Client: The target is the large polyvalent protein associated domain-containing protein from Bacillota: MTSIYYQANRSYPLTQSEQEQVAQILKECEKSYPFPERGEALRQYSYDPADPACIFSGSAKLPYPYDDDDETMEMQTEALFFLIEWLTSVRRVIPDAQWDASLEDVELIWDEENGYRLMTNEEYEDYY

My starting nanobody, numbered sequentially along its chain, is: EVQLVESGGGLVKPGGSLRLSCAASGFTNVIVIMAWFRQAPGKEREFVSAINLVGSTKYADSVKGRFTISRDNAKNSLYLQMNSLRAEDTAVYYCAALEYDPYGSARSDELVWGQGTLVTVSS

In silico complex, binder last:
């Protein structure tokens, strides 16, 4: 199972405006997700009062493989780029939080101009 | 300079095994799909197998159960384990790669190709 994980931390909760904008983005993401029966669009986890600084967190799932499925590889690749783009939209609503996002255990990189992207090979070599 | 270099081709008897490798160098961005194609004499190049960056694979029907594709993302290397080889597997095998494009469309549609490695399956 391959997932994207994300969380945002800051000292005060989401404002009403932020909550409304994030909810709208998540709704549109789910509606637009190309493979809803085989994966999950961006989801928001329930707030955990034991971790009050985490004001937003969640995950998304790339399409699951089925037996004898010739299309999973392409579906997963398409879904990955879709989810990265939509996660960018969510982060832009909450730009003053401290964000962590990953594809499994590999960090997604934030570029202020272009949004989230995968690591370059040089970045990957330096980290791993 | 972007480059794909195949190795591991050779002469092998029917029923034998061979392991192909492809080393990628010079790519700035991660390679989102790596693939093997082959071209037999007098035939068009045909798809053999592909693998994406999260490890999901696709195989042509003619090689399912006999060939296994894998990749090492840390080394930017692609492999093809070929078992139970047959005369019809004789071909030049090509490595291909699709690089992530963070600045254009979500991904590039253009594959980069290696020069190929010859596999001959003969008695």
């Amino acid at each position: 199972m391959t997932s994207i994980y994300y969380q945002a931390n800051r000292s005060y909760p989401l404002t009403q405006s932020e909550q409304e904008q994030v909810a709208q983005i998540l709704k549109e993401c789910e509606k637009s997700y190309p493979f809803p029966e085989r994966g999950e669009a961006l989801r928001q986890y329930s707030y955990d009062p034991a971790d009050p600084a985490c004001i937003f967190s969640g995950s998304a799932k790339l399409p699951y493989p089925y037996d004898d499925d010739d299309e999973t590889m392409e579906m997963q690749t398409e879904a990955l780029f879709f989810l990265i783009e939509w996660l960018t939209s969510v982060r832009r609503v909450i730009p003053d939080a401290q964000w962590d996002a990953s594809l499994e255990d590999v960090e997604l990189i934030w570029d202020e101009e272009n949004g989230y992207r995968l690591m370059t090979n040089e970045e990957y070599e330096d980290y791993y | 300079e972007v480059q794909l270099v195949e190795s591991g081709g050779g002469l092998v008897k029917p029923g034998g095994s061979l392991r192909l490798s492809c080393a990628a160098s010079g790519f700035t961005n991660v390679i989102v799909i790596m693939a093997w194609f082959r071209q037999a004499p007098g035939k068009e190049r045909e798809f053999v197998s592909a693998i994406n960056l999260v490890g999901s694979t696709k195989y042509a029907d003619s090689v399912k159960g006999r060939f296994t594709i894998s990749r090492d993302n840390a080394k930017n290397s692609l492999y093809l384990q070929m078992n139970s080889l047959r005369a019809e597997d004789t071909a030049v095998y090509y490595c291909a790669a699709l690089e992530y494009d963070p600045y254009g469309s979500a991904r590039s549609d253009e594959l980069v190709w290696g020069q190929g490695t010859l596999v001959t399956v003969s008695s």

Consultant: Every structure and outcome here is a computed prediction, with no binding measurements behind it.

Client: Step one is N52D, K58R and A106R. In CDR2, N52 hydrogen-bonds to target M73 and Q76, and K58 forms a salt bridge with target E74; A106 in CDR3 has no steady contact. Does binding survive intact?

Consultant: No, it is predicted to weaken, so the start remains the reference. No reliable pose emerges to show which edit is responsible.

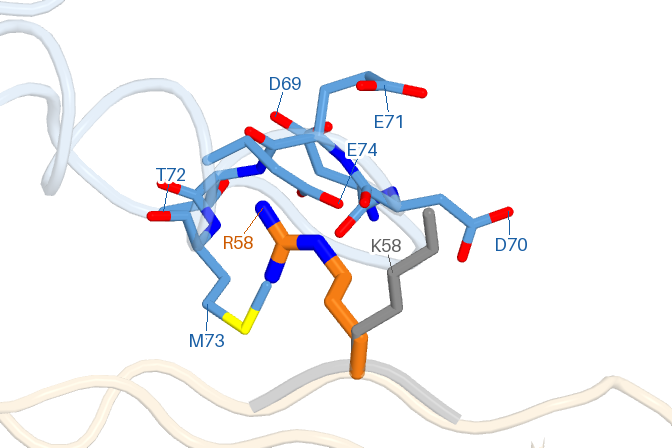
K58R overlaid on the earlier pose near target D70 and E74, with the old side chain gray, the new one orange and target residues blue. Here and below, any dashes link polar atoms that lie close in one sampled model; the text counts only contacts that most of the models share.

Client: Step two combines N52Y with L53D and Y103L. Binder L53 rests against target L80, and CDR3's Y103 against target N114. Do these edits impair binding?

Consultant: Yes, predicted binding is severely impaired. The pose is again uncertain, though placing a charged aspartate beside a hydrophobic leucine could be costly.

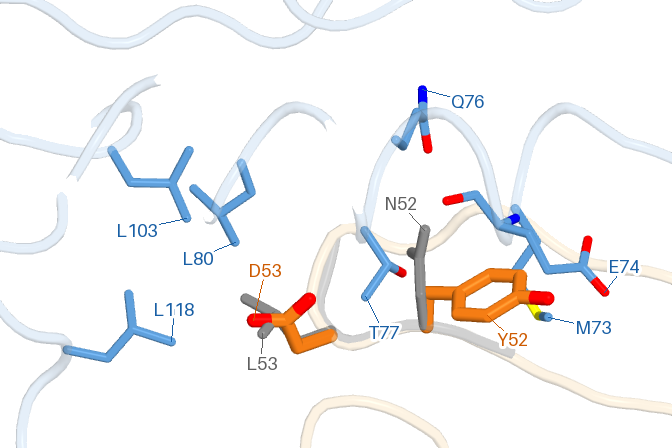
N52Y and L53D overlaid on the earlier pose near target M73, Q76 and L80.

Client: Would N52G, Y59R and Y100G help or hurt? Binder N52 has those hydrogen bonds, Y59 in CDR2 grazes target D70, and Y100 in CDR3 lies against target F81, R117 and L118.

Consultant: They are predicted to help, and this becomes the reference. Binder G52 only brushes target M73, while R59 and G100 make no steady contact. The pose shifts: binder F27 settles against target N121 and L53 against target L118, while V32 leaves target F81. Removing side chains may let the nanobody reseat, but no single edit can take the credit.

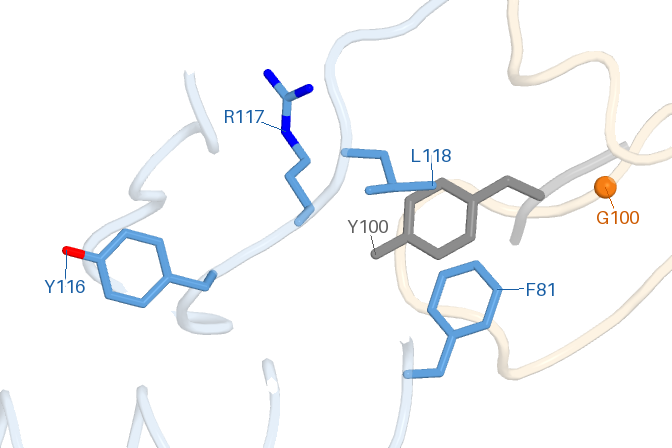
Y100G beside target F81, R117 and L118.

Client: In this reference, I33 in CDR1 has no stable partner. Should I prioritize I33Y when choosing binders to make?

Consultant: Yes, predicted binding rises, and the edit joins the reference. The tyrosine packs against target M73, probably because its larger ring spans a gap that isoleucine leaves open.

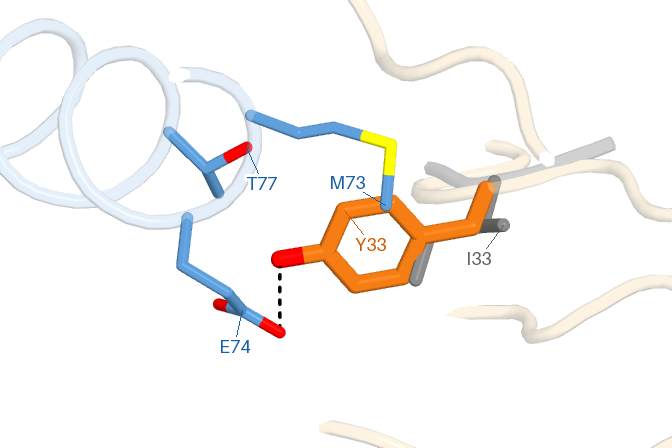
I33Y beside target M73, E74 and T77.

Client: P102 in CDR3 sits against target R117 and T120, with a backbone hydrogen bond to target L118. Does binding survive P102Q intact?

Consultant: No, modelled binding weakens sharply. Glutamine keeps those contacts, so they don't explain the drop. Elsewhere, binder L53 gains target L80, but V54 loses target T2 and Y103 loses target Y116. Proline's rigid ring may hold the loop in a useful shape.

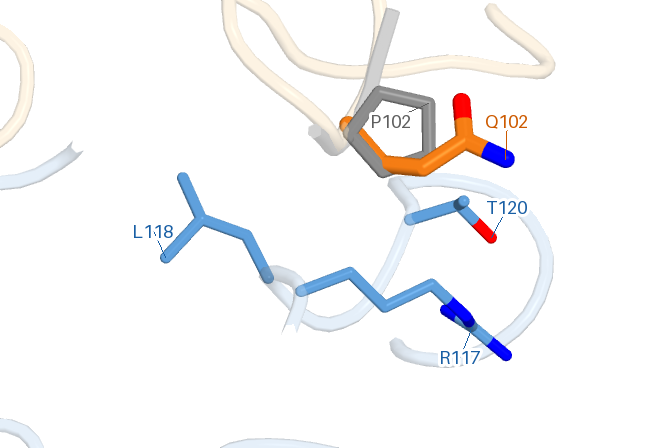
P102Q beside target R117, L118 and T120.

Client: The next step is N29G, G100Y and S105K. CDR1's N29 shares a backbone hydrogen bond with target N121; CDR3's G100 and S105 have no steady contacts. Is binding impaired?

Consultant: No, predicted binding improves, and all three enter the reference. Binder G29 keeps the backbone bond, the restored Y100 meets target F81, and K105 forms a salt bridge with target E85. Binder V32 gains target T77 and F81, while L53 loses target F81 and L118. Aromatic packing and charge pairing plausibly contribute, though their effects aren't separated.

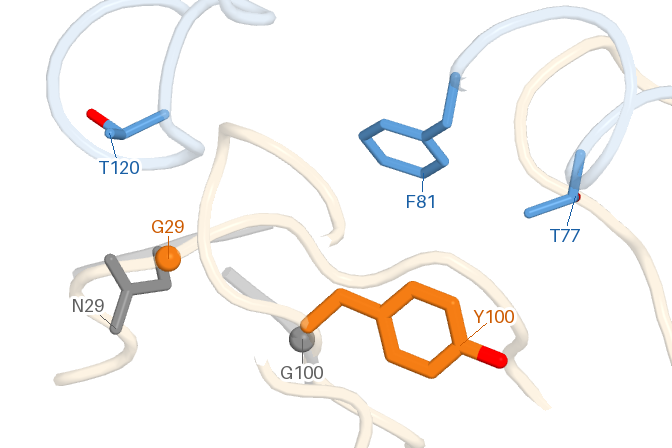
N29G and G100Y with target T77, F81 and T120.

Client: Would Y33M, A50M and P102L help or hurt? Binder Y33 now covers target M73, E74 and T77, CDR2's A50 touches the same methionine, and P102 holds target R117, L118 and T120.

Consultant: They hurt predicted binding badly. Binder M50 and L102 keep their predecessors' contacts, but M33 hardly reaches target M73, and G29 and I31 lose target N121. Losing the aromatic surface, the proline's stiffness or both may be responsible.

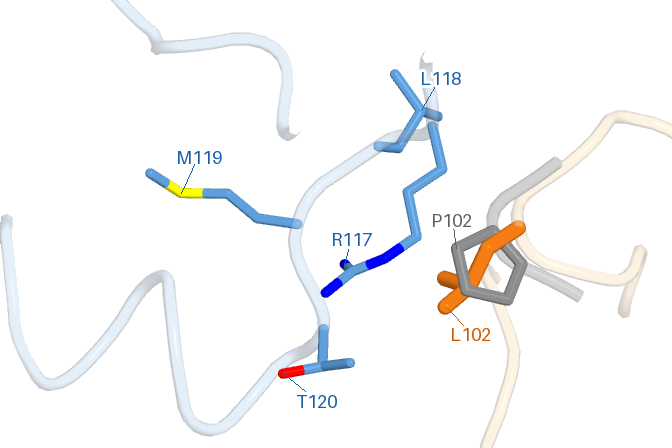
P102L beside target R117, L118 and T120.

Client: Should I prioritize G52R, Y100A and G104R? Binder G52 skims target M73, while Y100 leans on target F81 and G104 just brushes it.

Consultant: No, deprioritize them; expected binding falls steeply. With no dependable pose, I can only suggest that arginines crowd the spaces around these glycines while alanine gives up aromatic packing.

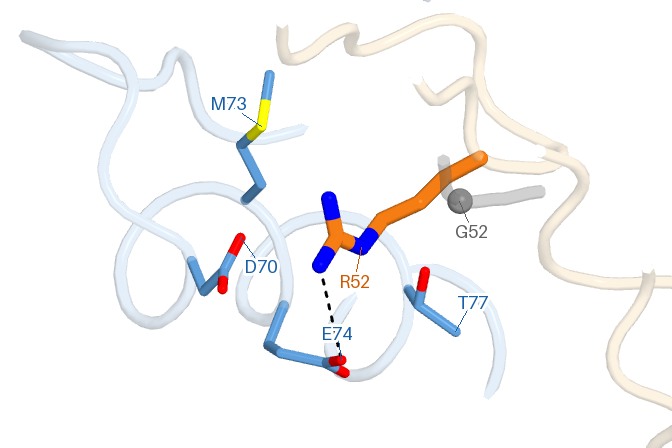
G52R near target M73, E74 and T77.

Client: In CDR1, F27 grazes target N121 and E122, I31 rests on target N121, and Y33 spans target M73, E74 and T77. Does binding survive F27L, I31L and Y33L intact?

Consultant: Yes, it is predicted to be about the same, and the reference stays. Binder L33 scarcely touches target M73, but L27 and L31 both pack against target N121, with L31 adding a backbone hydrogen bond. Those gains may offset the missing ring.

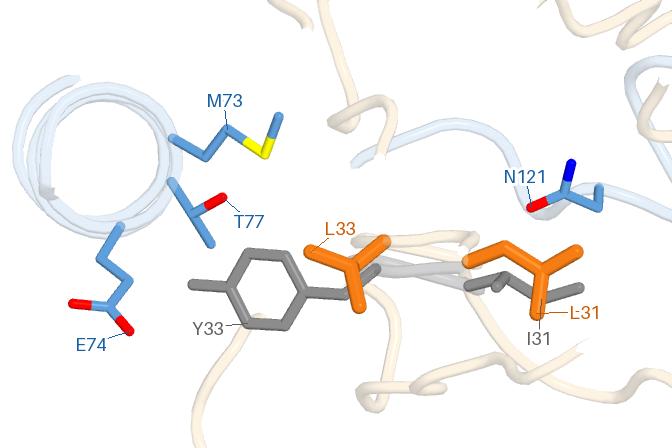
Y33L and I31L with target M73, E74, T77 and N121.

Client: Do I51Y, V54Q and K58M in CDR2 impair binding? I51 brushes target M73, V54 nestles among target T2, L62, Q76 and L103, and K58 lies along target D70 while pairing with E74.

Consultant: Yes, computed binding is greatly impaired. Binder Y51 remains peripheral, Q54 keeps only target L103, and M58 touches target D69, D70 and M73 without a salt bridge. Likely causes are the lost charge pair and a polar amide in a partly hydrophobic patch.

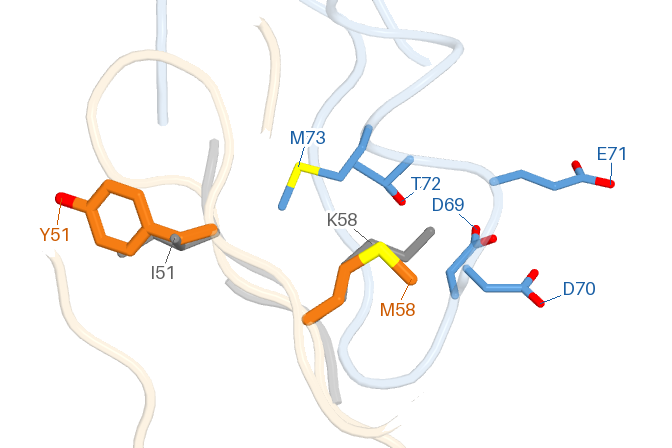
K58M and I51Y near target D69, D70 and M73, with the old binder overlaid on the new pose.

Client: Would V32A, K58Y and K105R help or hurt? CDR1's V32 contacts target T77 and F81, and the lysines pair with target E74 and E85, respectively.

Consultant: Hurt, by a large predicted margin. Binder A32 and R105 have no steady partners, and Y58 retains only target D70. Less packing and the loss of both salt bridges probably matter; here, arginine keeps lysine's charge without keeping its contact.

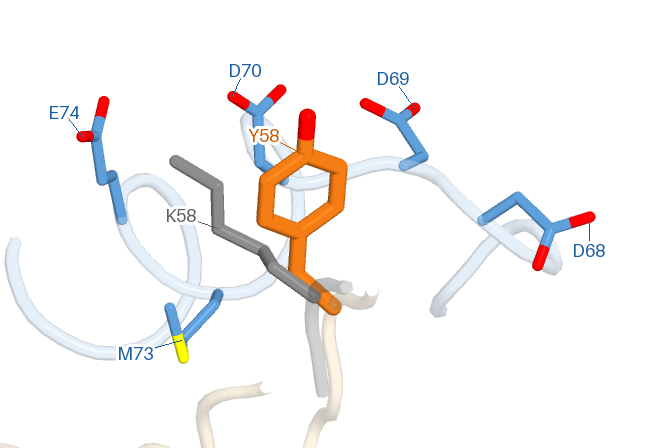
K58Y near target D70, M73 and E74.

Client: S56 in CDR2 touches target M73 and hydrogen-bonds to target Q76. Should I prioritize S56G?

Consultant: There's no particular reason to; predicted binding is essentially unchanged, so the reference keeps serine. Glycine bonds to target Q76 through its backbone, suggesting that the side chain is dispensable.

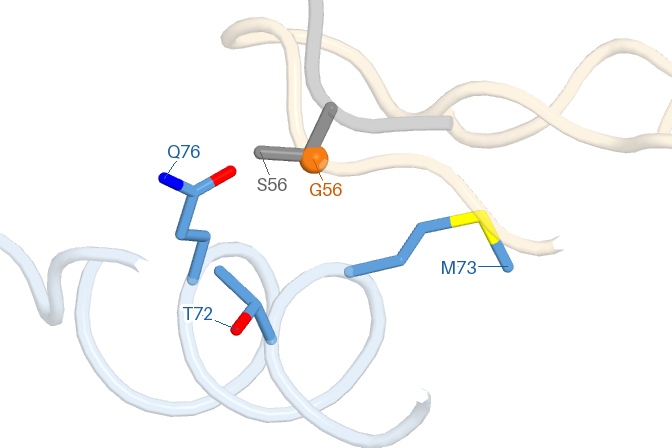
S56G beside target T72, M73 and Q76.

Client: Does binding survive K58H alone, replacing the binder lysine that contacts target D70 and E74?

Consultant: No, it is expected to weaken. Histidine sits against target D69 and D70 without the salt bridge. Binder Y33 also loses target M73 and E74, and V32 loses target F81. A shorter, mostly neutral side chain seems a poorer match for this acidic patch.

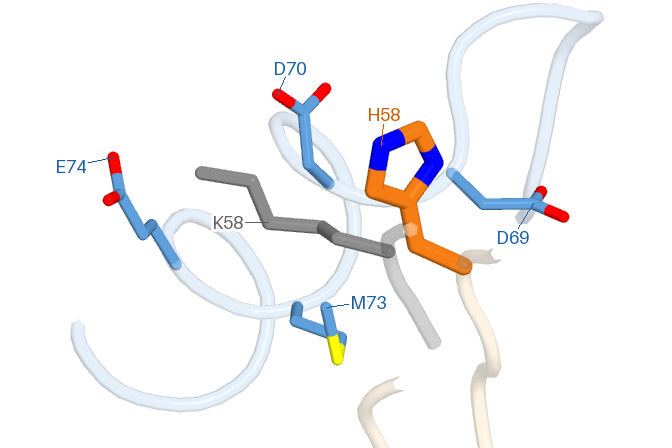
K58H near target D69, D70 and E74.

Client: Do V32L, Y33F and Y103L impair binding? Binder V32 and Y33 together cover target M73, E74, T77 and F81, while Y103 lies against target D111, N114, Y116 and R117.

Consultant: Yes, heavily, in the prediction. Binder L32 keeps valine's partners, but F33 retains only target M73, and the leucine at 103 reaches just target R117 and T120. Framework contacts with target Y124 and E125 also suffer. Despite new hydrogen bonds elsewhere, the tyrosines' broader coverage may be missed.

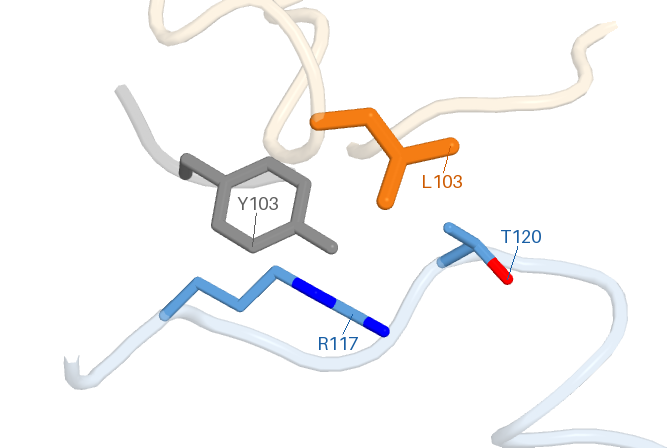
Y103L near target R117 and T120, with the old binder overlaid on the new pose.

Client: Would V54L, K58E and K105T help or hurt? Binder V54 sits among target T2, L62, Q76 and L103, and the lysines bridge to target E74 and E85.

Consultant: They hurt modelled binding. Binder L54 keeps valine's contacts, but E58 touches target D70 and M73 with no salt bridge, and T105 has no steady partner. Binder Y33 also loses target E74 and T77. The missing positive charges are the likelier cause.

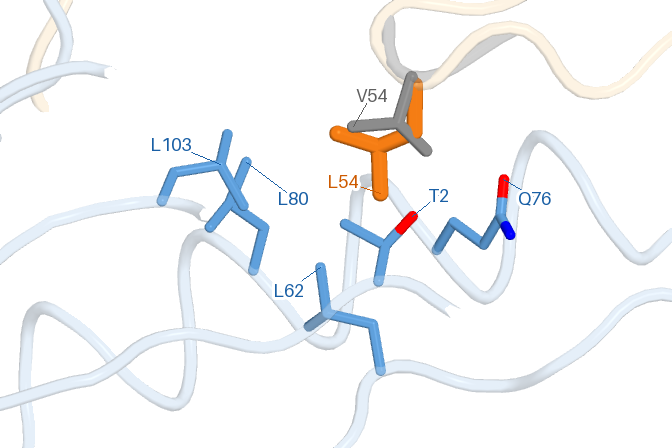
V54L among target T2, L62, Q76 and L103.

Client: Which design comes out best overall?

Consultant: The reference from step six, whose predicted binding is far better than the start's. It carries N29G, I33Y, N52G, Y59R and S105K: EVQLVESGGGLVKPGGSLRLSCAASGFTGVIVYMAWFRQAPGKEREFVSAIGLVGSTKRADSVKGRFTISRDNAKNSLYLQMNSLRAEDTAVYYCAALEYDPYGKARSDELVWGQGTLVTVSS

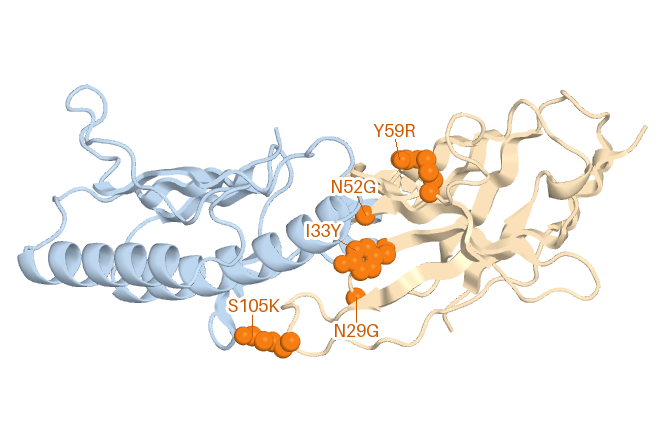
The whole final complex, with the target pale blue, the binder pale orange and side chains that differ from the start as orange spheres.

Client: What does this target want from a binder?

Consultant: The predictions favor lysines at binder positions 58 and 105, facing target E74 and E85. Along the target helix bearing M73, T77 and F81, they favor binder V32 and Y33, with Y100 alongside, although leucine at 33 is tolerated together with other CDR1 edits. A nonpolar side chain at 54 suits target L62 and L103. In CDR3, the preference is for proline at 102 and probably tyrosine at 103, both against target R117. Binder positions 29 and 56 can bond through their backbones, so glycine serves.

They argue against replacing P102 or removing K58's charge. Less certainly, because those edits come in groups, they disfavor bulky or charged residues at binder position 52, a polar one at 54, and shrinking V32.